The target is a DUF211 domain-containing protein from a Micrarchaeota archaeon.

Target sequence: MTTIRRLVLDVMIPLNVPSSELALKLSKLTGVDGVDLLVTEVEHRIEKAKITMEGENINLDAVRTLLDKTGASLQGVDRITCGKRVVG

Starting nanobody binder, numbered sequentially along the chain: QVQLQESGGGLVQSGGSLRLSCAASRNISSLFWLGWYRQAPGNQRELVASITNRGVTSYVDSVKGRFTISRDIAENTVYLQMNSLNPEDTAVYYCKGERLGRGGLQEYWGKGTQVTVSS

In silico complex, binder last:
Amino acid sequence: MTTIRRLVLDVMIPLNVPSSELALKLSKLTGVDGVDLLVTEVEHRIEKAKITMEGENINLDAVRTLLDKTGASLQGVDRITCGKRVVG
Amino acid sequence: QVQLQESGGGLVQSGGSLRLSCAASRNISSLFWLGWYRQAPGNQRELVASITNRGVTSYVDSVKGRFTISRDIAENTVYLQMNSLNPEDTAVYYCKGERLGRGGLQEYWGKGTQVTVSS
Repeated sequence: MTTIRRLVLDVMIPLNVPSSELALKLSKLTGVDGVDLLVTEVEHRIEKAKITMEGENINLDAVRTLLDKTGASLQGVDRITCGKRVVG
Repeated sequence: QVQLQESGGGLVQSGGSLRLSCAASRNISSLFWLGWYRQAPGNQRELVASITNRGVTSYVDSVKGRFTISRDIAENTVYLQMNSLNPEDTAVYYCKGERLGRGGLQEYWGKGTQVTVSS
């Protein structure tokens, strides 16, 4: 069965939510092996971040739900890698 | 979309108290930041107090010790308790909420409630 192995996300995060807390929570989702969160911009009361996630079977709906629960917003998906082997 | 509605304004004597309410149409926890602003005639609208979805409050110096912002998640309402009012507090008070949505930062304003403090 083909699964999502890598996601690269553009996310906005309220400044009062620690980005480390969000990264840790995402890393604990079932099917996620690792999370890298890069803050790219800080403006007003918001951080913009690029989040790279890798794992065996990443559930995008679970990712969206966690982002919504924390008050963060998914702005875009820059990369989706599916299948048994990571290409590129 | 979030709708915000202020209430609790009115006429009060100097030294008196009022409590303003800002009722939200949706779960208030979806607003990561709420603030009370005021605008007196001839002046720019100014922030006086704010509260985050994590409960952190902030106040402008002119109201510290006199005003208290709080929230009631069950009632979807943010309050501004205003004590020791003086005529300089006379203004239209607005609540503002901020939320992150699909298009980025979303800002919501109430229509305002008048507070008049007589000497």

All structures and binding effects here are computed rather than measured, so they may be mistaken.

True or false: with G103F, the binder is predicted to bind less well than the starting design?

Result: True, so the starting design remains the incumbent, the best so far. The binder's G103, in CDR3, only grazes target Q75, and phenylalanine does the same. The ring adds bulk without finding a new partner.

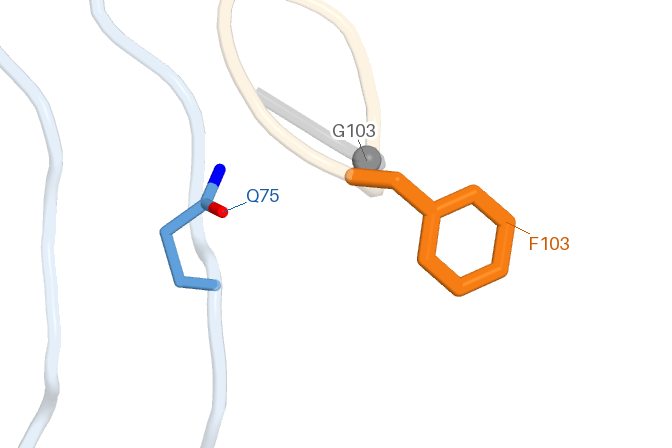
G103F beside target Q75, with the old side chain gray, the new one orange and target residues blue. In every panel, a dashed line is a polar contact in that particular model; the discussion ignores those that don't recur across predictions.

Is the effect of L100T on predicted affinity positive, negative, or null?

Result: Strongly negative. In CDR3, L100 rests against target M12, I13, P14 and I46, whereas the threonine variant cannot be reliably placed on the target. A shorter, more polar side chain probably covers this hydrophobic patch poorly.

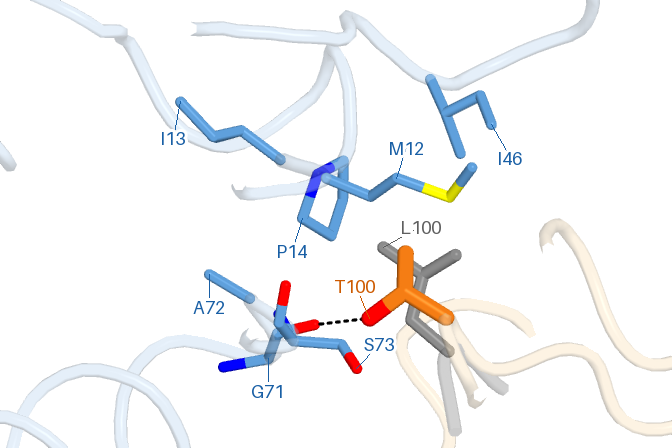
L100T among target M12, I13, P14 and I46.

Can you tell me how modelled binding shifts, if at all, with E98D?

Result: It shifts sharply downward. The binder's E98, in CDR3, forms a hydrogen bond with target H44 and a salt bridge with R45. With aspartate, no dependable complex emerges. The charge is unchanged, which suggests that glutamate's extra reach matters.

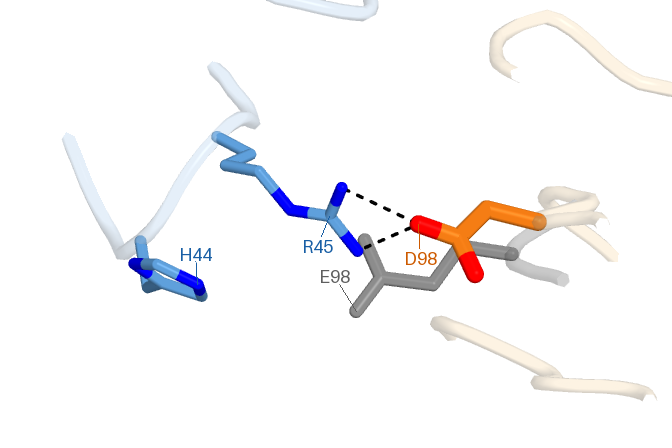
E98D beside target H44 and R45.

Does F32L/K96E/E98T make a better, worse or equivalent predicted binder?

Result: A far worse one. In the incumbent, F32 of CDR1 lies against target P14, K96 of CDR3 sits near the similarly charged target R45, and E98 engages target H44 and R45. The variant's position is uncertain. An acid at 96 might seem a good match for the target arginine, but any benefit is hidden in this combination, and no single replacement can be blamed.

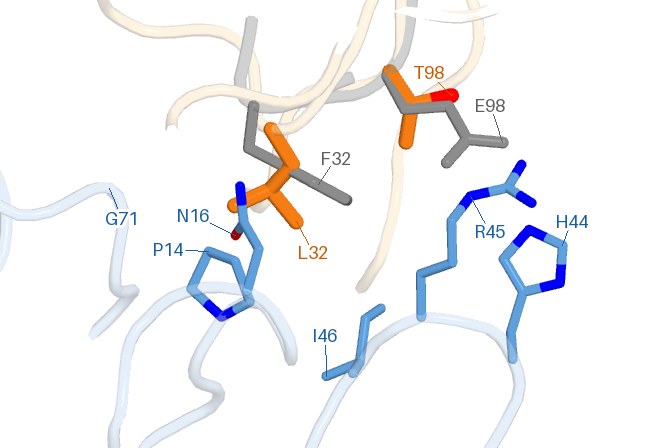
F32L and E98T overlaid on the earlier design's pose, near target P14, H44 and R45.

How does V56D affect the computed thermodynamic favourability of binding?

Result: It goes up, and this variant becomes the incumbent. V56, in CDR2, has no lasting contact with the target, while aspartate brushes target N16. A carboxylate may suit that amide better than valine does, though so light a contact does not fully explain the gain.

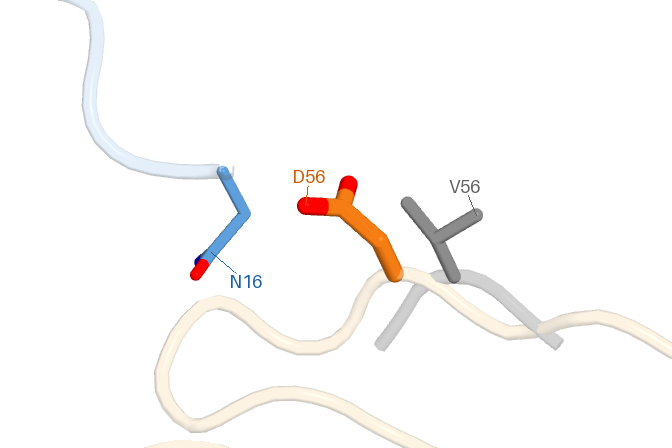
V56D beside target N16.

True or false: with E98D added on top of V56D, the binder is no longer expected to bind as well as the incumbent?

Result: True, it is predicted to bind less well. D98 keeps the salt bridge with target R45 but lacks glutamate's hydrogen bond to H44, and the binder's L105 also stops packing against that histidine. This step again suggests that length counts alongside charge.

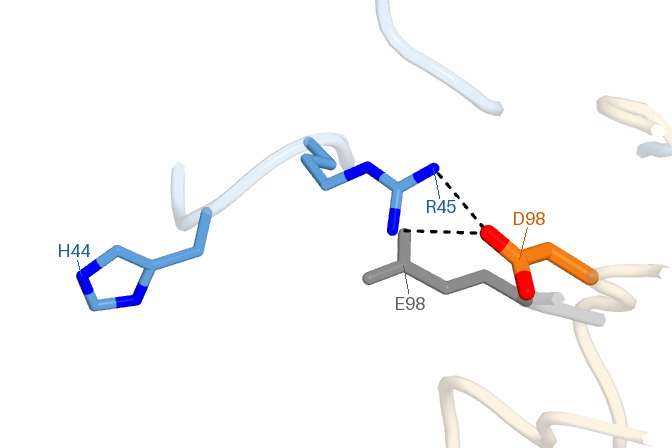
E98D with target H44 and R45.

Is the predicted effect of R54P on affinity positive, negative, or null?

Result: Negative. R54, in CDR2, lies along target N16 and V17 and forms a salt bridge with E21, despite the target's positive K25 nearby. Proline merely skims N16, and the binder's neighbouring N53 loses its hydrogen bond to that residue. Both the missing charge pair and a more constrained backbone could contribute.

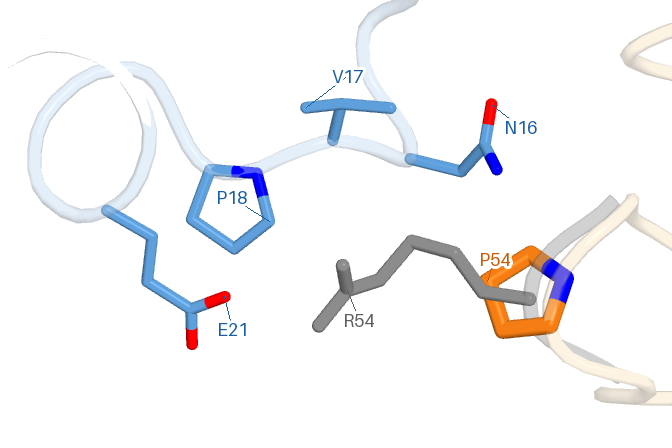
R54P near target N16, V17, P18 and E21.

How does predicted binding shift, if at all, with L100G?

Result: It falls steeply. Glycine removes the side chain that covers target M12, I13, P14 and I46, and the variant has no convincing bound arrangement. The likely cost is hydrophobic packing, perhaps compounded by a floppier CDR3.

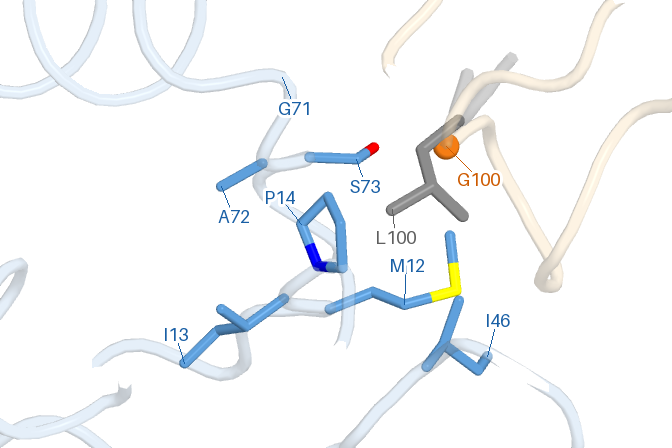
L100G among target M12, I13, P14 and I46.

How would you rate L100E: a better, worse or equivalent binder in prediction?

Result: Much worse. Leucine's nonpolar contacts with target M12, I13, P14 and I46 give way to a complex too uncertain to interpret. Glutamate has ample length, but burying its charge against these residues would probably be costly.

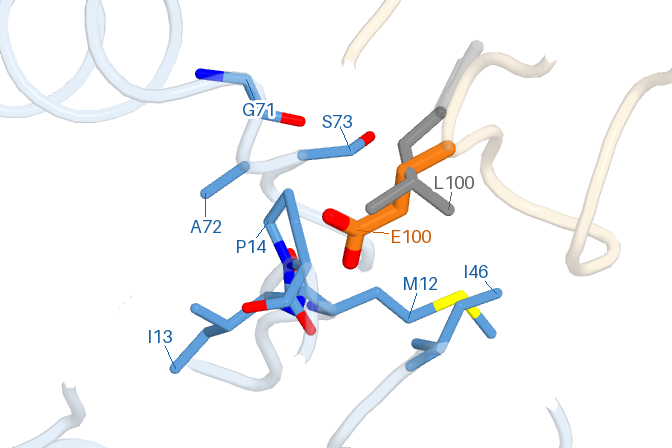
L100E overlaid on the earlier design's pose, among target M12, I13, P14 and I46.

What does N53H/L100I/L105V do to the modelled favourability of binding?

Result: It raises it, and all three replacements join V56D in the incumbent. In CDR2, H53 keeps asparagine's hydrogen bond to the backbone of target T70 and trades the one to N16 for packing against P14. In CDR3, I100 still covers target M12, P14 and I46, now meeting S73 instead of I13. V105 retains target I46 but not H44.

Elsewhere, the binder's F32 and E98 gain packing against target R45, and G103 gains a backbone hydrogen bond to target Q75. The binder's R54 stops packing against target N16 and V17, and G101 loses its backbone bond to target S73. The interface seems to resettle with its hydrophobic centre preserved, and the credit cannot be divided among the replacements.

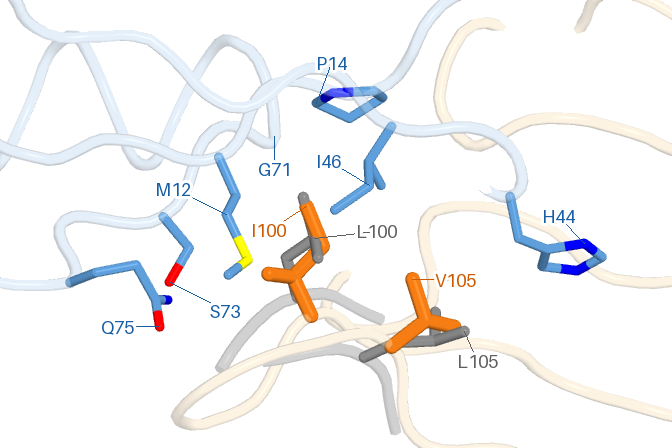
L100I and L105V with target M12, P14, H44, I46 and S73.

True or false: F32L leaves predicted binding weaker than the incumbent's?

Result: True, and by a wide margin. The binder's F32 now spans target P14, R45 and I46, whereas leucine reaches only P14. The binder's H53 picks up target G71, and K96 is no longer close to the positive target R45, yet these changes do not compensate. The broad aromatic face appears necessary to bridge this surface.

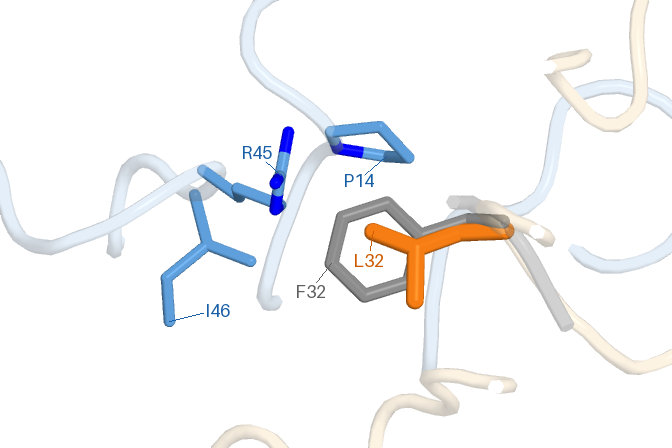
F32L beside target P14, R45 and I46.

Does G104I have a positive, negative, or null effect on computed affinity?

Result: A strongly negative one. G104, in CDR3, lightly touches target M12 and Q75, and the isoleucine variant cannot be positioned with confidence. Such faint contacts do not explain the loss, but the loop may need glycine's small size or backbone freedom.

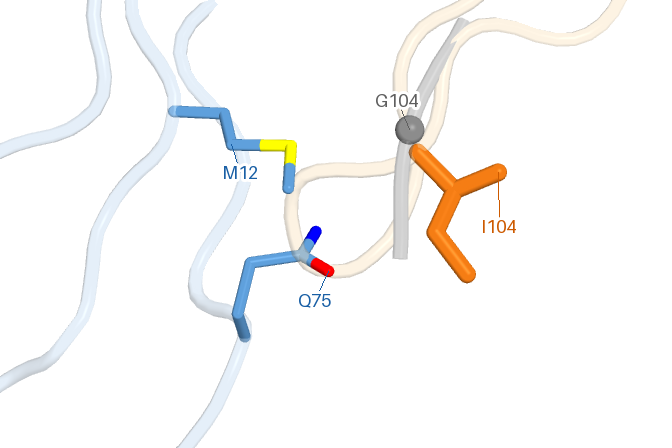
G104I overlaid on the earlier design's pose, near target M12 and Q75.

Could you say how expected binding shifts, if at all, with F32P/D56L/G103S?

Result: It shifts far downward. This step removes the ring lying against target P14, R45 and I46, makes the acid beside target N16 nonpolar, and adds a side chain where the binder's backbone bonds to target Q75. No trustworthy complex results. Given F32L, losing the ring is a plausible cause, though it is not isolated here.

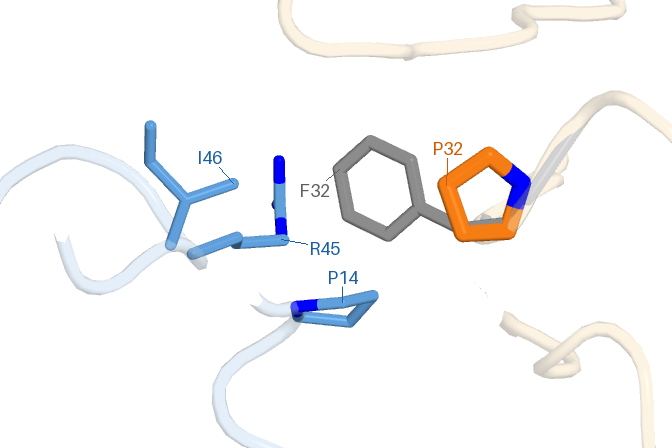
F32P overlaid on the earlier design's pose, beside target P14, R45 and I46.

Is T52W predicted to give a better binder, a worse binder, or an equivalent one?

Result: A better binder, and the incumbent takes on W52. Threonine at this CDR2 position engages only target N16, through packing and a hydrogen bond. Tryptophan gives up the bond but spreads across target P14, L15, N16 and R45, while the binder's R54 regains target V17. The wider coverage of the indole ring probably outweighs the lost polar contact.

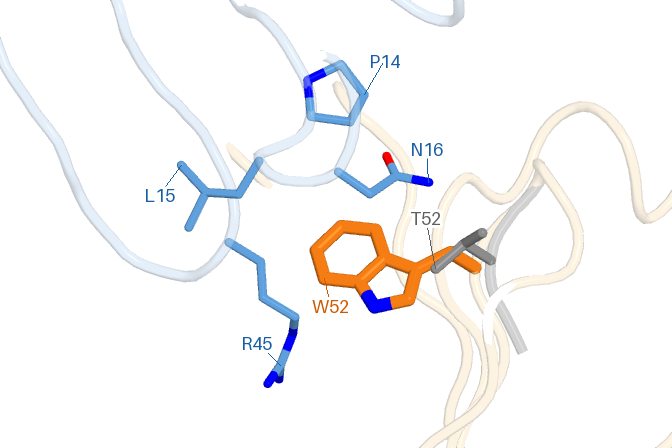
T52W with target P14, L15, N16 and R45.

How is the predicted thermodynamic favourability of binding affected by W52T/H53N/V105L?

Result: It goes down. These replacements restore starting residues while leaving D56 and I100 in place. Of tryptophan's partners, T52 keeps only target N16. N53 exchanges packing against target P14 for a hydrogen bond to N16, and either residue at 105 meets target H44 and I46 in this comparison. The binder's R54 and I100 gain target N16 and I13 respectively, while F32 loses target I46. Reduced ring packing around P14 is a reasonable explanation, consistent with the previous step.

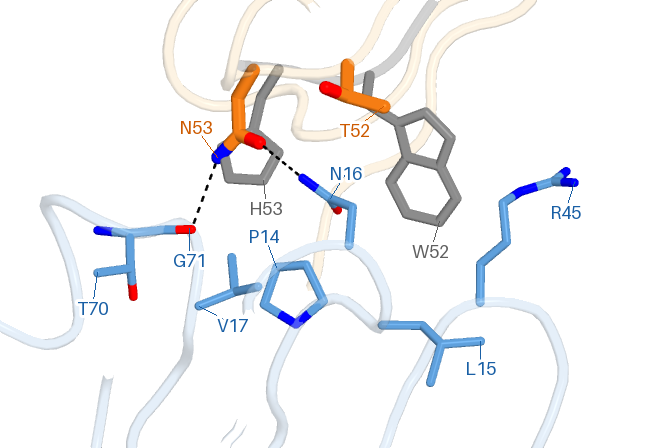
H53N and W52T near target P14, L15, N16, R45 and T70.

True or false: with I100N, modelled binding falls short of the incumbent's?

Result: True, far short. Asparagine keeps isoleucine's contacts with target M12 and S73 and adds a hydrogen bond to the backbone of G71, but lets go of P14 and I46. The binder's R54 also loses target V17. A new hydrogen bond apparently cannot repay the lost hydrophobic packing.

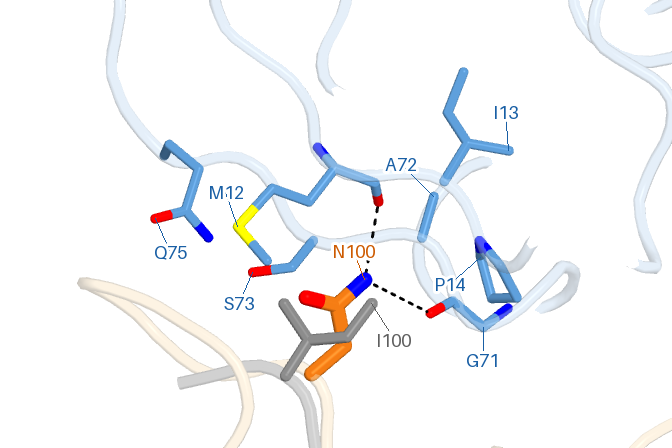
I100N among target M12, P14, G71 and S73.

Is the expected effect of F32E on affinity positive, negative, or null?

Result: Heavily negative. Phenylalanine lies against target P14, R45 and I46, while the glutamate variant finds no reliable placement. An acid could in principle pair with R45, but this outcome, like that of F32L, suggests that the site prefers a large, flat ring.

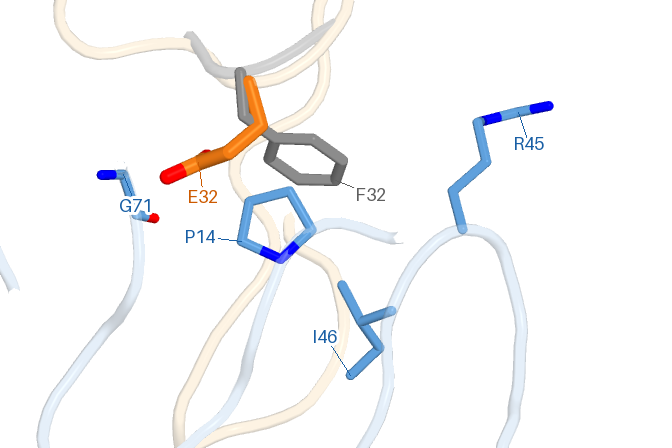
F32E overlaid on the earlier design's pose, beside target P14, R45 and I46.

Which way, if any, does computed binding shift with H53P/I100V/G103T?

Result: Sharply downward. Proline cannot donate the hydrogen bond that H53 makes to target T70, valine offers less surface than I100 to target M12, P14 and I46, and threonine may distort the backbone that bonds to target Q75. These remain possibilities, since the variant's bound geometry is unresolved and the replacements come together.

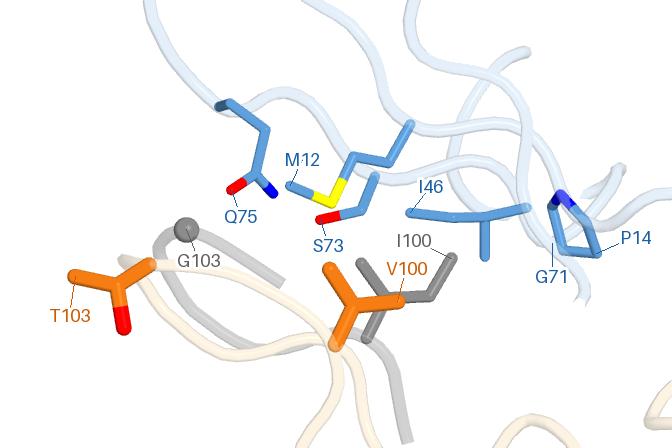
I100V and G103T with target M12, P14, I46, S73 and Q75.

How does W33G/K96Y/R102Y rate as a predicted binder: better, worse, or equivalent?

Result: Far worse. In the incumbent, W33 of CDR1 leans on target R45, K96 sits near that same positive charge, and R102 of CDR3 grazes target Q75. The variant yields no well-defined complex. Removing the tryptophan may leave R45 poorly enclosed, but either new tyrosine could also be responsible.

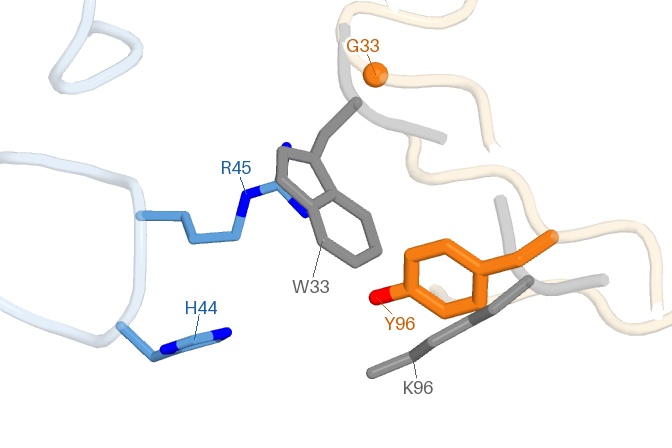
K96Y and W33G near target H44 and R45.

Which design comes out best overall?

It carries T52W/N53H/V56D/L100I/L105V and is predicted to bind far better than the starting design, with a confidently modelled interface.

Final sequence: QVQLQESGGGLVQSGGSLRLSCAASRNISSLFWLGWYRQAPGNQRELVASIWHRGDTSYVDSVKGRFTISRDIAENTVYLQMNSLNPEDTAVYYCKGERIGRGGVQEYWGKGTQVTVSS

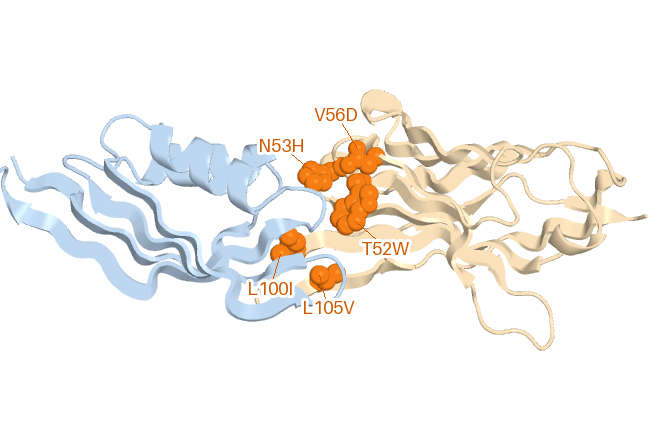
The whole final complex, with the target pale blue, the binder pale orange and side chains that differ from the start as orange spheres.

What does this target want from a binder?

The predictions favour nonpolar coverage of target M12, P14 and I46, supplied by isoleucine or leucine at binder position 100 and phenylalanine at 32. Tryptophan at 52 extends the coverage across the target's P14 to N16 stretch and onto R45, which the binder's W33 also contacts. H53 and V105 fit this arrangement, although their individual benefits are untested.

Around that centre, the predictions favour glutamate at 98 to reach both target H44 and R45, arginine at 54 opposite target E21, and aspartate at 56, which forms a hydrogen bond with target N16 in the final model. There, the binder's E107 also bonds to target H44, and the backbones of G101 and G103 bond to target Q75.

The predictions argue against small, polar or charged residues at binder position 100, losing the ring at 32, shortening the acid at 98, proline at 54, and bulky replacements for the glycines at 103 and 104.